The target is a bacterial GIY-YIG domain-containing protein: MERGGCTYIMTNTFNNVYYIGVTSDLYSRVLEHKEKRYPTSFTSKYNCTKLVYFVFYPTIEEAIGDEKRLKKWNRDWKIKLIGDQNPKWIDLFDENL

The starting binder is a 120-residue nanobody: EVQLVESGGGVVQPGRSLRLSCAASGFDIIFRGMHWVRQAPGKGLEWIGWIYPGDSTNYNPSLKSLVTISRDDSTNTLYLQMNSLRAEDTAIYYCARQKPFSYDGSFDYWGKGTLVTVSS

The site spans a target strand from Val52 to Tyr57, the neighbouring helices bearing Arg69 and Trp77 to Gln85, and nearby loops. Numbering is sequential along each chain, with no antibody scheme, and residues not identified as the target's belong to the binder. All structures and outcomes here are computed rather than measured, and may not reflect real binding.

## Design 1: Thr57 to Arg

Thr57 in CDR2 only grazes target Glu62. According to the prediction, Arg makes the binder no better or worse at holding the target. Despite its complementary charge, it also just brushes that glutamate. The starting design remains the baseline.

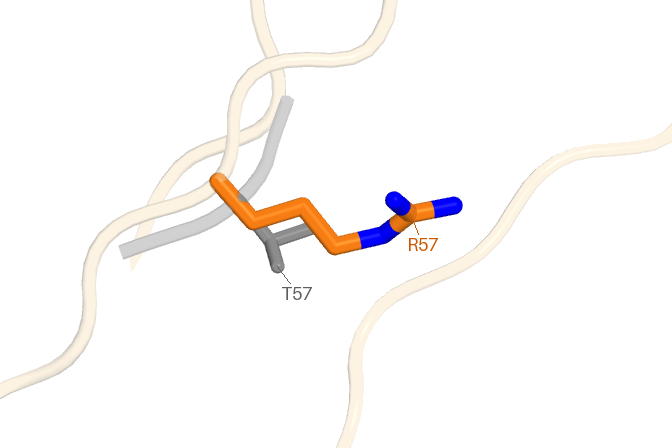
Thr57 to Arg, with the old side chain gray and the new one orange; target residues, otherwise blue, are too distant to be drawn. Only one of the repeated predictions is pictured each time, with dashes for its possible hydrogen bonds; the text follows the consensus of the predictions, so the two can differ.

## Design 2: Arg32 to Lys, Trp50 to Gln, Phe101 to Thr

Arg32 in CDR1 forms a salt bridge with target Asp84, Trp50 in CDR2 rests on target Tyr57 and Pro58, and Phe101 in CDR3 sits among target Tyr53, Phe54, Gln85, Asn86 and Leu92. Together the replacements are likely detrimental to binding. No reliable pose emerges, so the loss cannot be traced to any one contact.

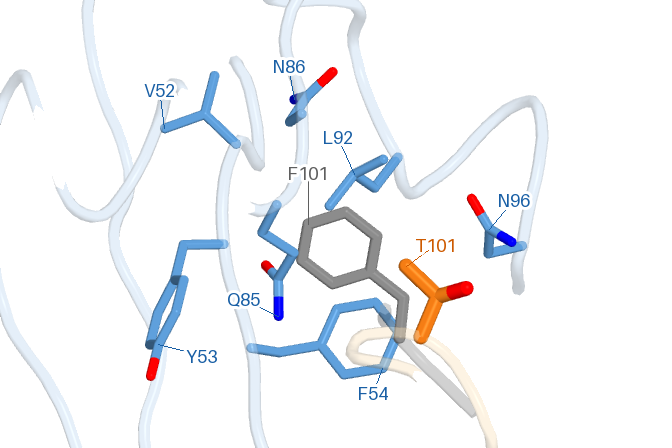
Phe101 to Thr, with target Tyr53, Phe54 and Leu92.

## Design 3: Tyr103 to Phe

Tyr103 in CDR3 lies against target Phe56 and hydrogen-bonds to the backbone of target Asn96. For the Phe variant, predicted affinity holds steady. The ring now touches target Phe54, Phe56 and Leu97, which may offset the lost bond. The baseline keeps Tyr.

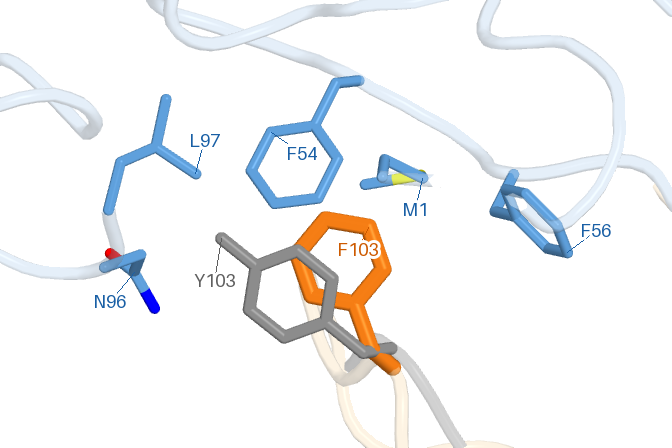
Tyr103 to Phe, with target Phe54, Phe56, Asn96 and Leu97.

## Design 4: Arg32 to Trp

Arg32 lies along target Asp84 and Gln85, pairing its charge with the former. With Trp installed, the nanobody is expected to be a superior binder. The indole covers the same residues, and its broad face may suit this helix surface better than a flexible chain. That apparently outweighs the lost salt bridge and two other changes at target Asp84: Phe31 loses contact, and the like-charged Asp28 comes close. Trp32 joins the baseline.

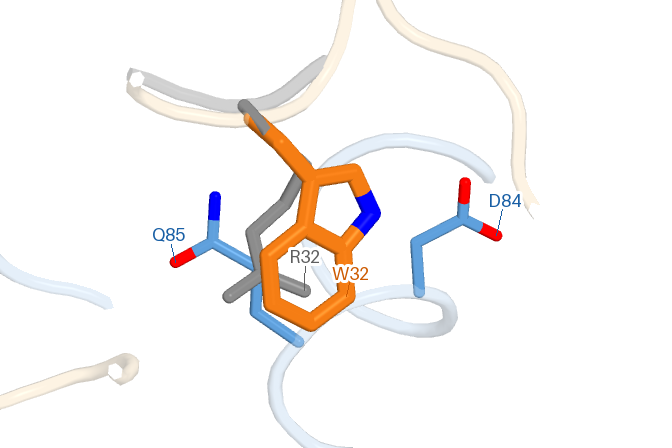
Arg32 to Trp, with target Asp84 and Gln85.

## Design 5: Phe101 to Tyr

Phe101 occupies the pocket around target Phe54 and Leu92, and its backbone now bonds to target Asn96. The Tyr variant is likely a far poorer binder than the baseline. It cannot be placed with confidence; perhaps the pocket has no room for a hydroxyl at the ring's tip.

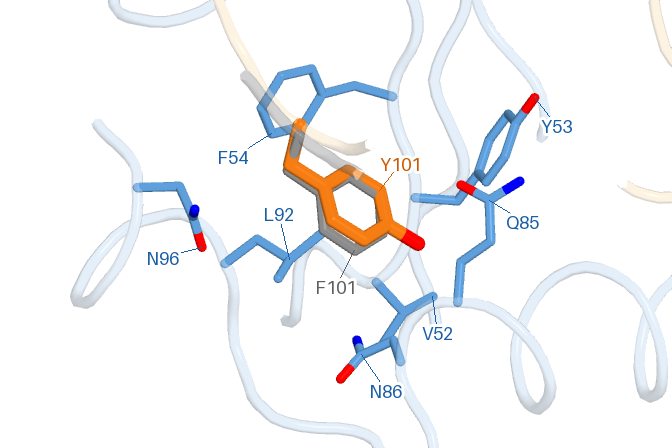
Phe101 to Tyr, with target Phe54, Asn86 and Leu92.

## Design 6: Phe31 to Tyr

Phe31 in CDR1 nestles among target Trp73, Trp77, Lys80 and Leu81. Should the binder carry Tyr here, its predicted affinity falls sharply. The backbone bond to target Gln85 survives, but the ring loses target Trp77, and Tyr103 loses target Phe54. This largely nonpolar patch probably accommodates a hydroxyl poorly.

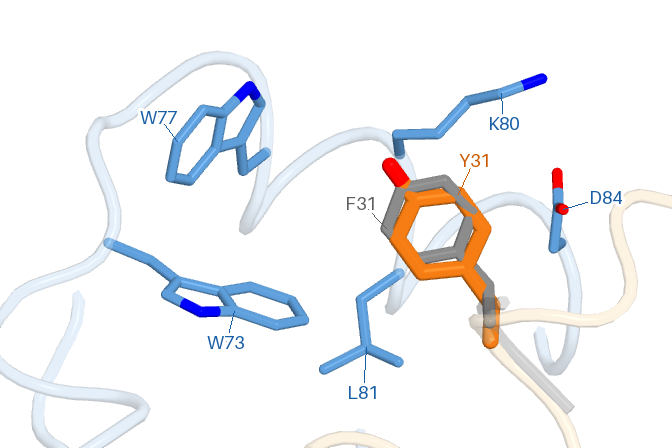
Phe31 to Tyr, with target Trp73, Trp77, Lys80 and Leu81.

## Design 7: Phe101 to Asn

Phe101 reaches from target Tyr53 and Phe54 across to target Gln85, Asn86 and Leu92. Asn is predicted to make the binder worse at holding the target. It hydrogen-bonds to the backbones of target Phe54 and Gln85 but packs against only target Phe54 and Leu92, while Tyr103 loses target Phe54. Here the new bonds seem not to repay the lost packing.

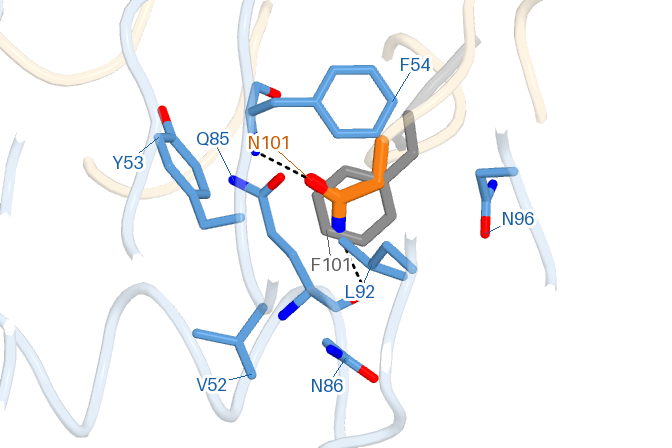
Phe101 to Asn, with target Phe54, Gln85 and Leu92.

## Design 8: Gly54 to Asn, Asn58 to His, Phe101 to Asn

In CDR2, Gly54 skims target Arg69 and Trp73, and Asn58 skims target Pro58; Phe101 fills its pocket. The combination is likely detrimental to binding. Asn54 meets target Tyr57 and Asp66, His58 rests on target Pro58 and bonds to target Glu62, and Asn101 behaves as before. Pro53 loses target Leu81, and Tyr103 again loses target Phe54. The added contacts apparently fail to cover the losses.

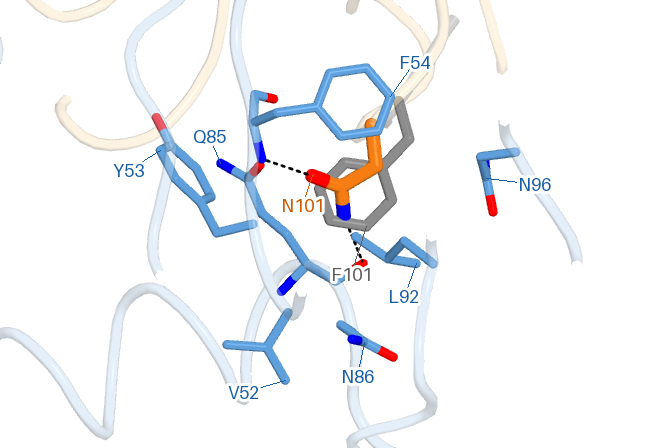
Phe101 to Asn, with target Tyr53, Phe54 and Gln85.

## Design 9: Pro53 to Phe

Pro53 in CDR2 touches target Leu81. For the Phe variant, computed affinity declines. The ring adds target Asp66, Leu70 and Trp73, while Trp50 loses target Pro58. The contacts do not readily explain the decline, though crowding a carboxylate with a bulky nonpolar ring may be costly.

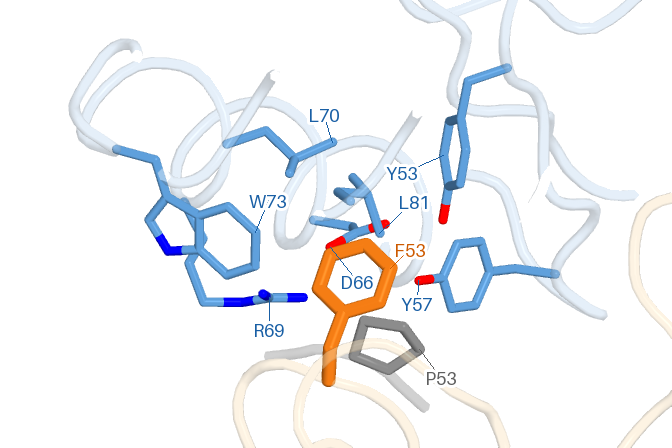
Pro53 to Phe, with target Asp66, Leu70, Trp73 and Leu81.

## Design 10: Phe101 to Gly

Phe101 packs between the target's strand and target Gln85, Asn86 and Leu92. With Gly installed, the nanobody is expected to be a greatly inferior binder. No dependable pose is found, plausibly because Gly empties the pocket and loosens CDR3.

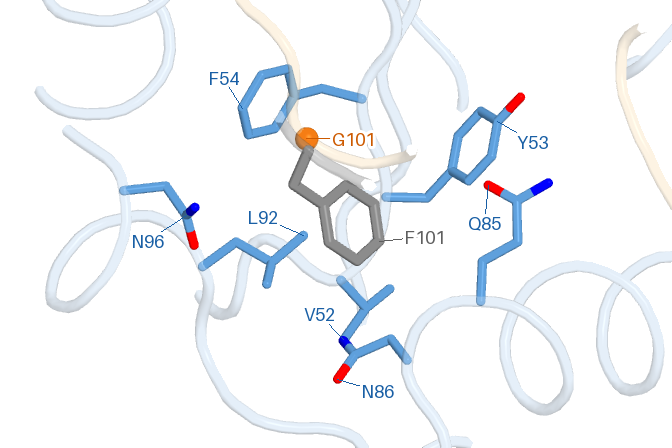
Phe101 to Gly, with target Phe54, Gln85 and Leu92.

## Design 11: Pro53 to Leu, Gly54 to Glu, Phe101 to Asn

Pro53 rests on target Leu81, Gly54 scarcely reaches target Arg69 and Trp73, and Phe101 sits in its pocket. This variant is likely a better binder than the baseline. Leu53 touches target Trp73 and Leu81, Glu54 lies against target Arg69 and bonds to target Trp73, and Asn101 bonds to the backbones of target Phe54 and Gln85.

Nearby, Tyr52 trades packing on target Tyr57 for a hydrogen bond to target Tyr53, Asn58 bonds to target Glu62, and Trp50 loses target Pro58. Asp28 no longer crowds target Asp84. Since Asn101 alone is unfavorable, the gain presumably depends on one or both CDR2 replacements, but none is isolated. All three enter the baseline.

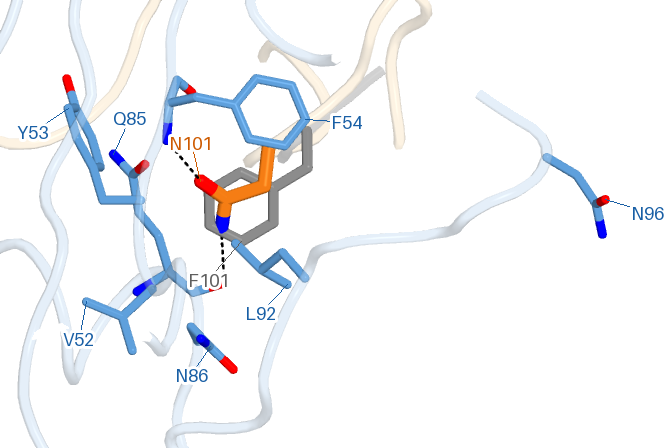
Phe101 to Asn, with target Phe54, Gln85 and Asn96.

## Design 12: Asn101 to Leu

Asn101 bonds to the target backbone at Phe54 and Gln85. Should the binder carry Leu, its modelled affinity falls steeply. Leu recovers the contacts Phe made but cannot form the amide's bonds, suggesting that aliphatic packing is a poor substitute for them.

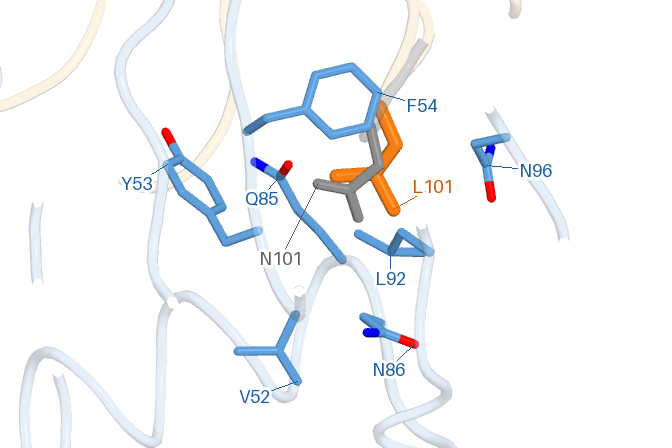
Asn101 to Leu, with target Tyr53, Phe54, Gln85 and Leu92.

## Design 13: Phe31 to His, Tyr52 to Phe, Asn101 to Gly

Phe31 lies against target Trp73 and Trp77, Tyr52 bonds to target Tyr53 and Gln85, and Asn101 holds the target backbone. According to the prediction, these replacements make the binder far worse at holding the target. There is no trustworthy pose. Each removes nonpolar surface or hydrogen-bonding groups, so any could contribute.

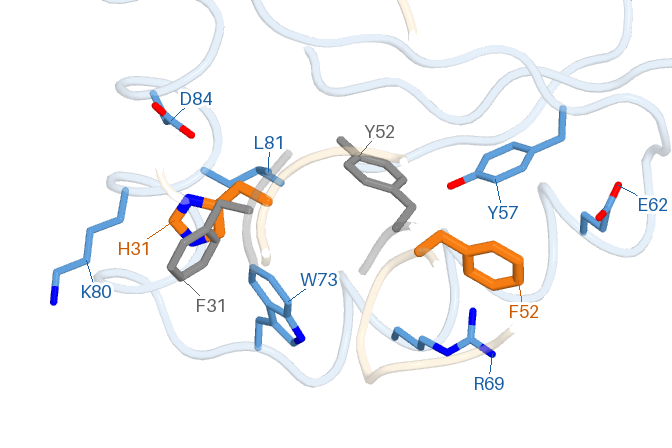
Phe31 to His and Tyr52 to Phe, with target Tyr57, Trp73 and Leu81.

## Design 14: Ser56 to Tyr

Ser56 in CDR2 makes only glancing contact with target Arg69. Tyr is likely beneficial for binding. It packs against target Tyr57 and Glu62 and hydrogen-bonds to the latter, while Asp55 gains a salt bridge to target Arg69. These gains seem to outweigh Trp50 leaving target Tyr57, Leu53 leaving target Leu81, and Glu54 losing its bond to target Trp73. Tyr56 is carried forward.

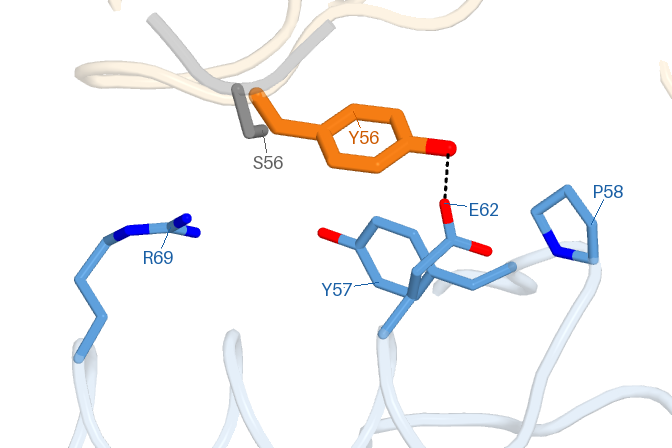
Ser56 to Tyr, with target Tyr57, Glu62 and Arg69.

## Design 15: Tyr52 to Arg

Tyr52 rests on target Val55 and bonds to target Tyr53 and Gln85. For the Arg variant, predicted affinity declines. Arg keeps the first two partners but bonds to target Tyr57 in place of the glutamine, and Leu53 displaces Glu54 in packing against target Arg69. A rigid, neutral phenol may bridge strand and helix better.

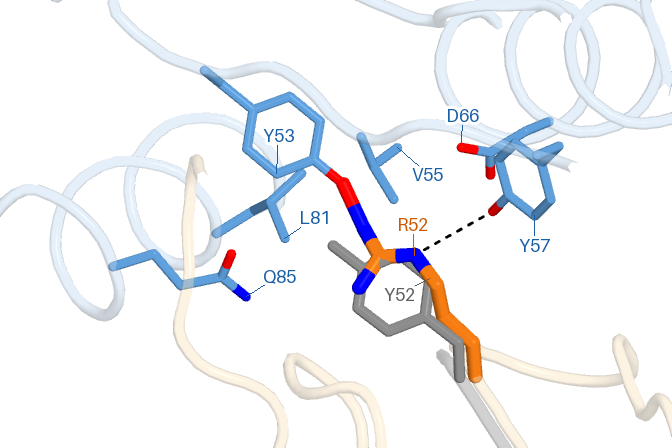
Tyr52 to Arg, with target Tyr53, Val55, Tyr57 and Gln85.

## Design 16: Trp32 to Arg

Trp32 covers target Asp84 and Gln85. With Arg back in place, the nanobody is expected to be an inferior binder. Arg regains the salt bridge to target Asp84 and bonds to its backbone, but Tyr103 loses target Leu26 and Phe54. Again, aromatic packing appears worth more here than charge pairing.

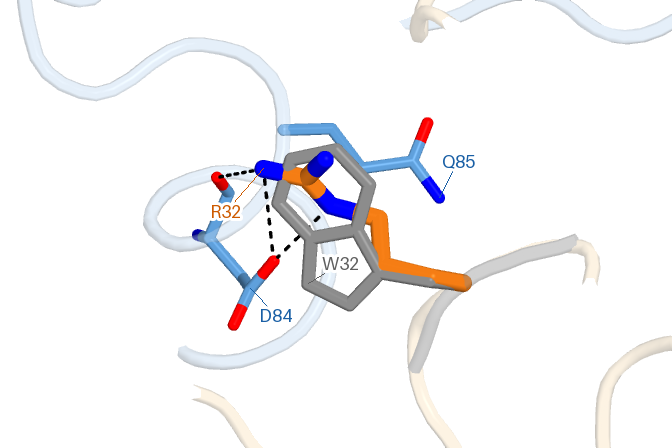
Trp32 to Arg, with target Asp84 and Gln85.

## Design 17: Leu53 to Arg, Glu54 to Gln, Tyr103 to Leu

Leu53 touches target Trp73, Glu54 now forms a salt bridge with target Arg69, and Tyr103 lies on target Leu26, Phe54, Phe56 and Leu97. This variant is likely a much poorer binder than the baseline. Arg53 pairs with target Asp66 and bonds to target Tyr53, but Gln54 makes no lasting contact and Leu103 misses target Leu26. The lost acidic partner for target Arg69 may matter, though the effects cannot be separated.

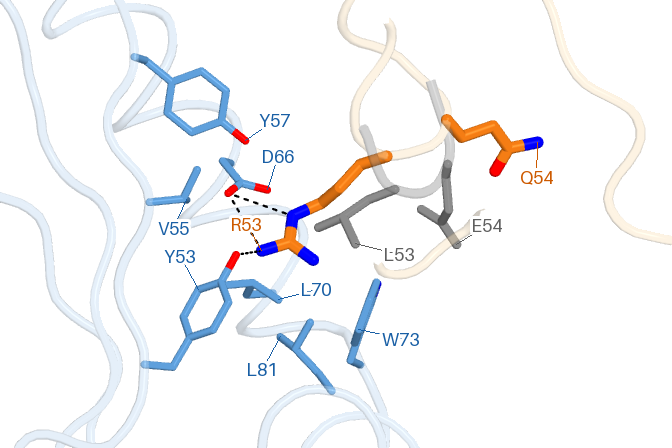
Leu53 to Arg and Glu54 to Gln, with target Tyr53, Asp66 and Trp73.

## Design 18: Tyr52 to His, Gln98 to Phe, Asn101 to Thr

Tyr52 and Asn101 each bond to both the target's strand and target Gln85, while Gln98 in CDR3 grazes target Val55. The set is likely strongly detrimental to binding. His52 bonds to target Tyr57 instead, Phe98 finds no stable partner, and Thr101 packs without the amide's bonds. Glu54 also loses target Arg69. The disrupted polar network is a plausible cause.

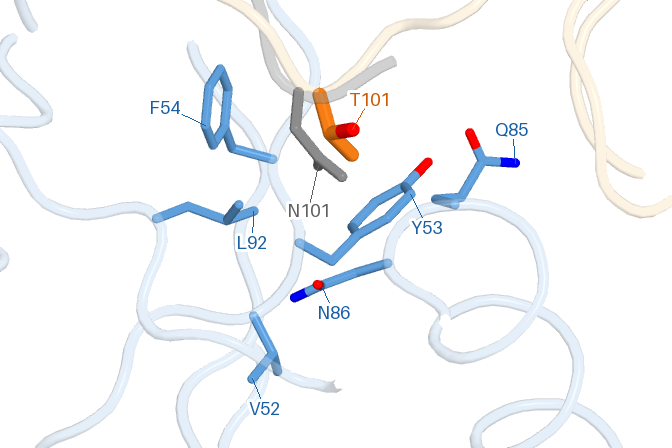
Asn101 to Thr, with target Phe54, Gln85 and Leu92.

## Design 19: Asn101 to Val

Asn101 combines bonds to the target backbone with packing against target Phe54 and Leu92. Should the binder carry Val, its computed affinity drops greatly. Val adds target Tyr53 and bonds through its own backbone to target Gln85, and Trp32 gains a bond to target Asp84. As with Leu, the missing side-chain amide is the likely problem.

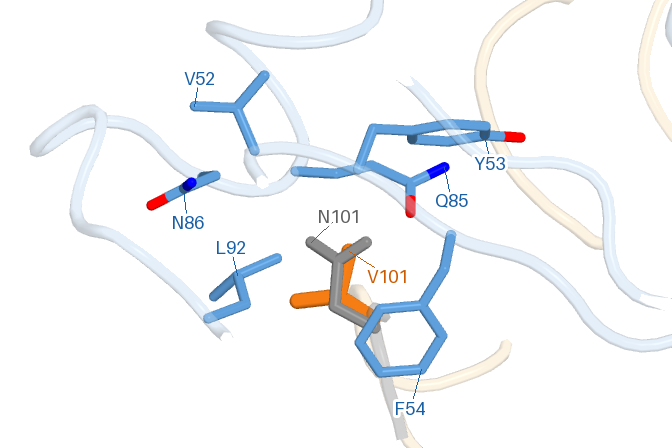
Asn101 to Val, with target Tyr53, Phe54 and Leu92.

## What the target wants

The best overall is design 14: EVQLVESGGGVVQPGRSLRLSCAASGFDIIFWGMHWVRQAPGKGLEWIGWIYLEDYTNYNPSLKSLVTISRDDSTNTLYLQMNSLRAEDTAIYYCARQKPNSYDGSFDYWGKGTLVTVSS

It carries Arg32 to Trp, Pro53 to Leu, Gly54 to Glu, Ser56 to Tyr and Phe101 to Asn. It is predicted to bind far better than the start, with moderate confidence in the modelled interface.

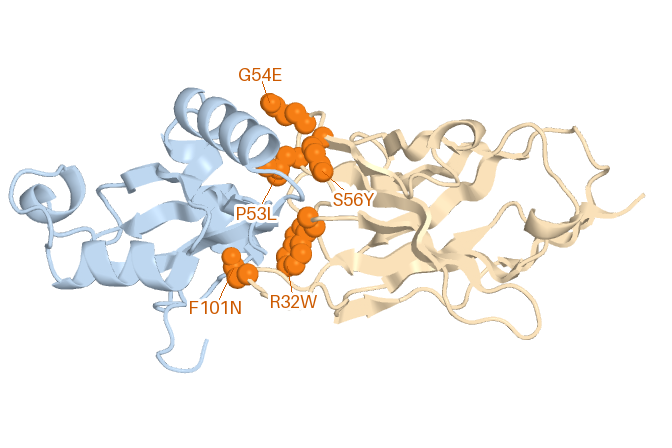
The final complex, with the target pale blue, the binder pale orange and the side chains that differ from the start as orange spheres.

In CDR1, the predictions favor aromatic packing: Phe31 against target Trp73, Trp77 and Leu81, and Trp32 over target Asp84 and Gln85. In CDR2 they favor Tyr52 bridging target Tyr53 and Gln85, Tyr56 reaching target Tyr57 and Glu62, and acidic Glu54 and Asp55 facing target Arg69. Leu53 and Glu54 are supported only as part of a combination.

In CDR3, position 101 is especially sensitive. Phe is preferred with the original CDR2, while the best design uses Asn to hydrogen-bond to the target backbone. Position 103 covers a hydrophobic patch around target Phe56, where Tyr and Phe fare alike in the starting design.

The predictions disfavor Tyr at 31, Arg at 32 or 52, Phe at 53, and Tyr, Gly, Leu or Val at 101. They reward a side chain's fit to its own patch more than extra contacts or salt bridges as such.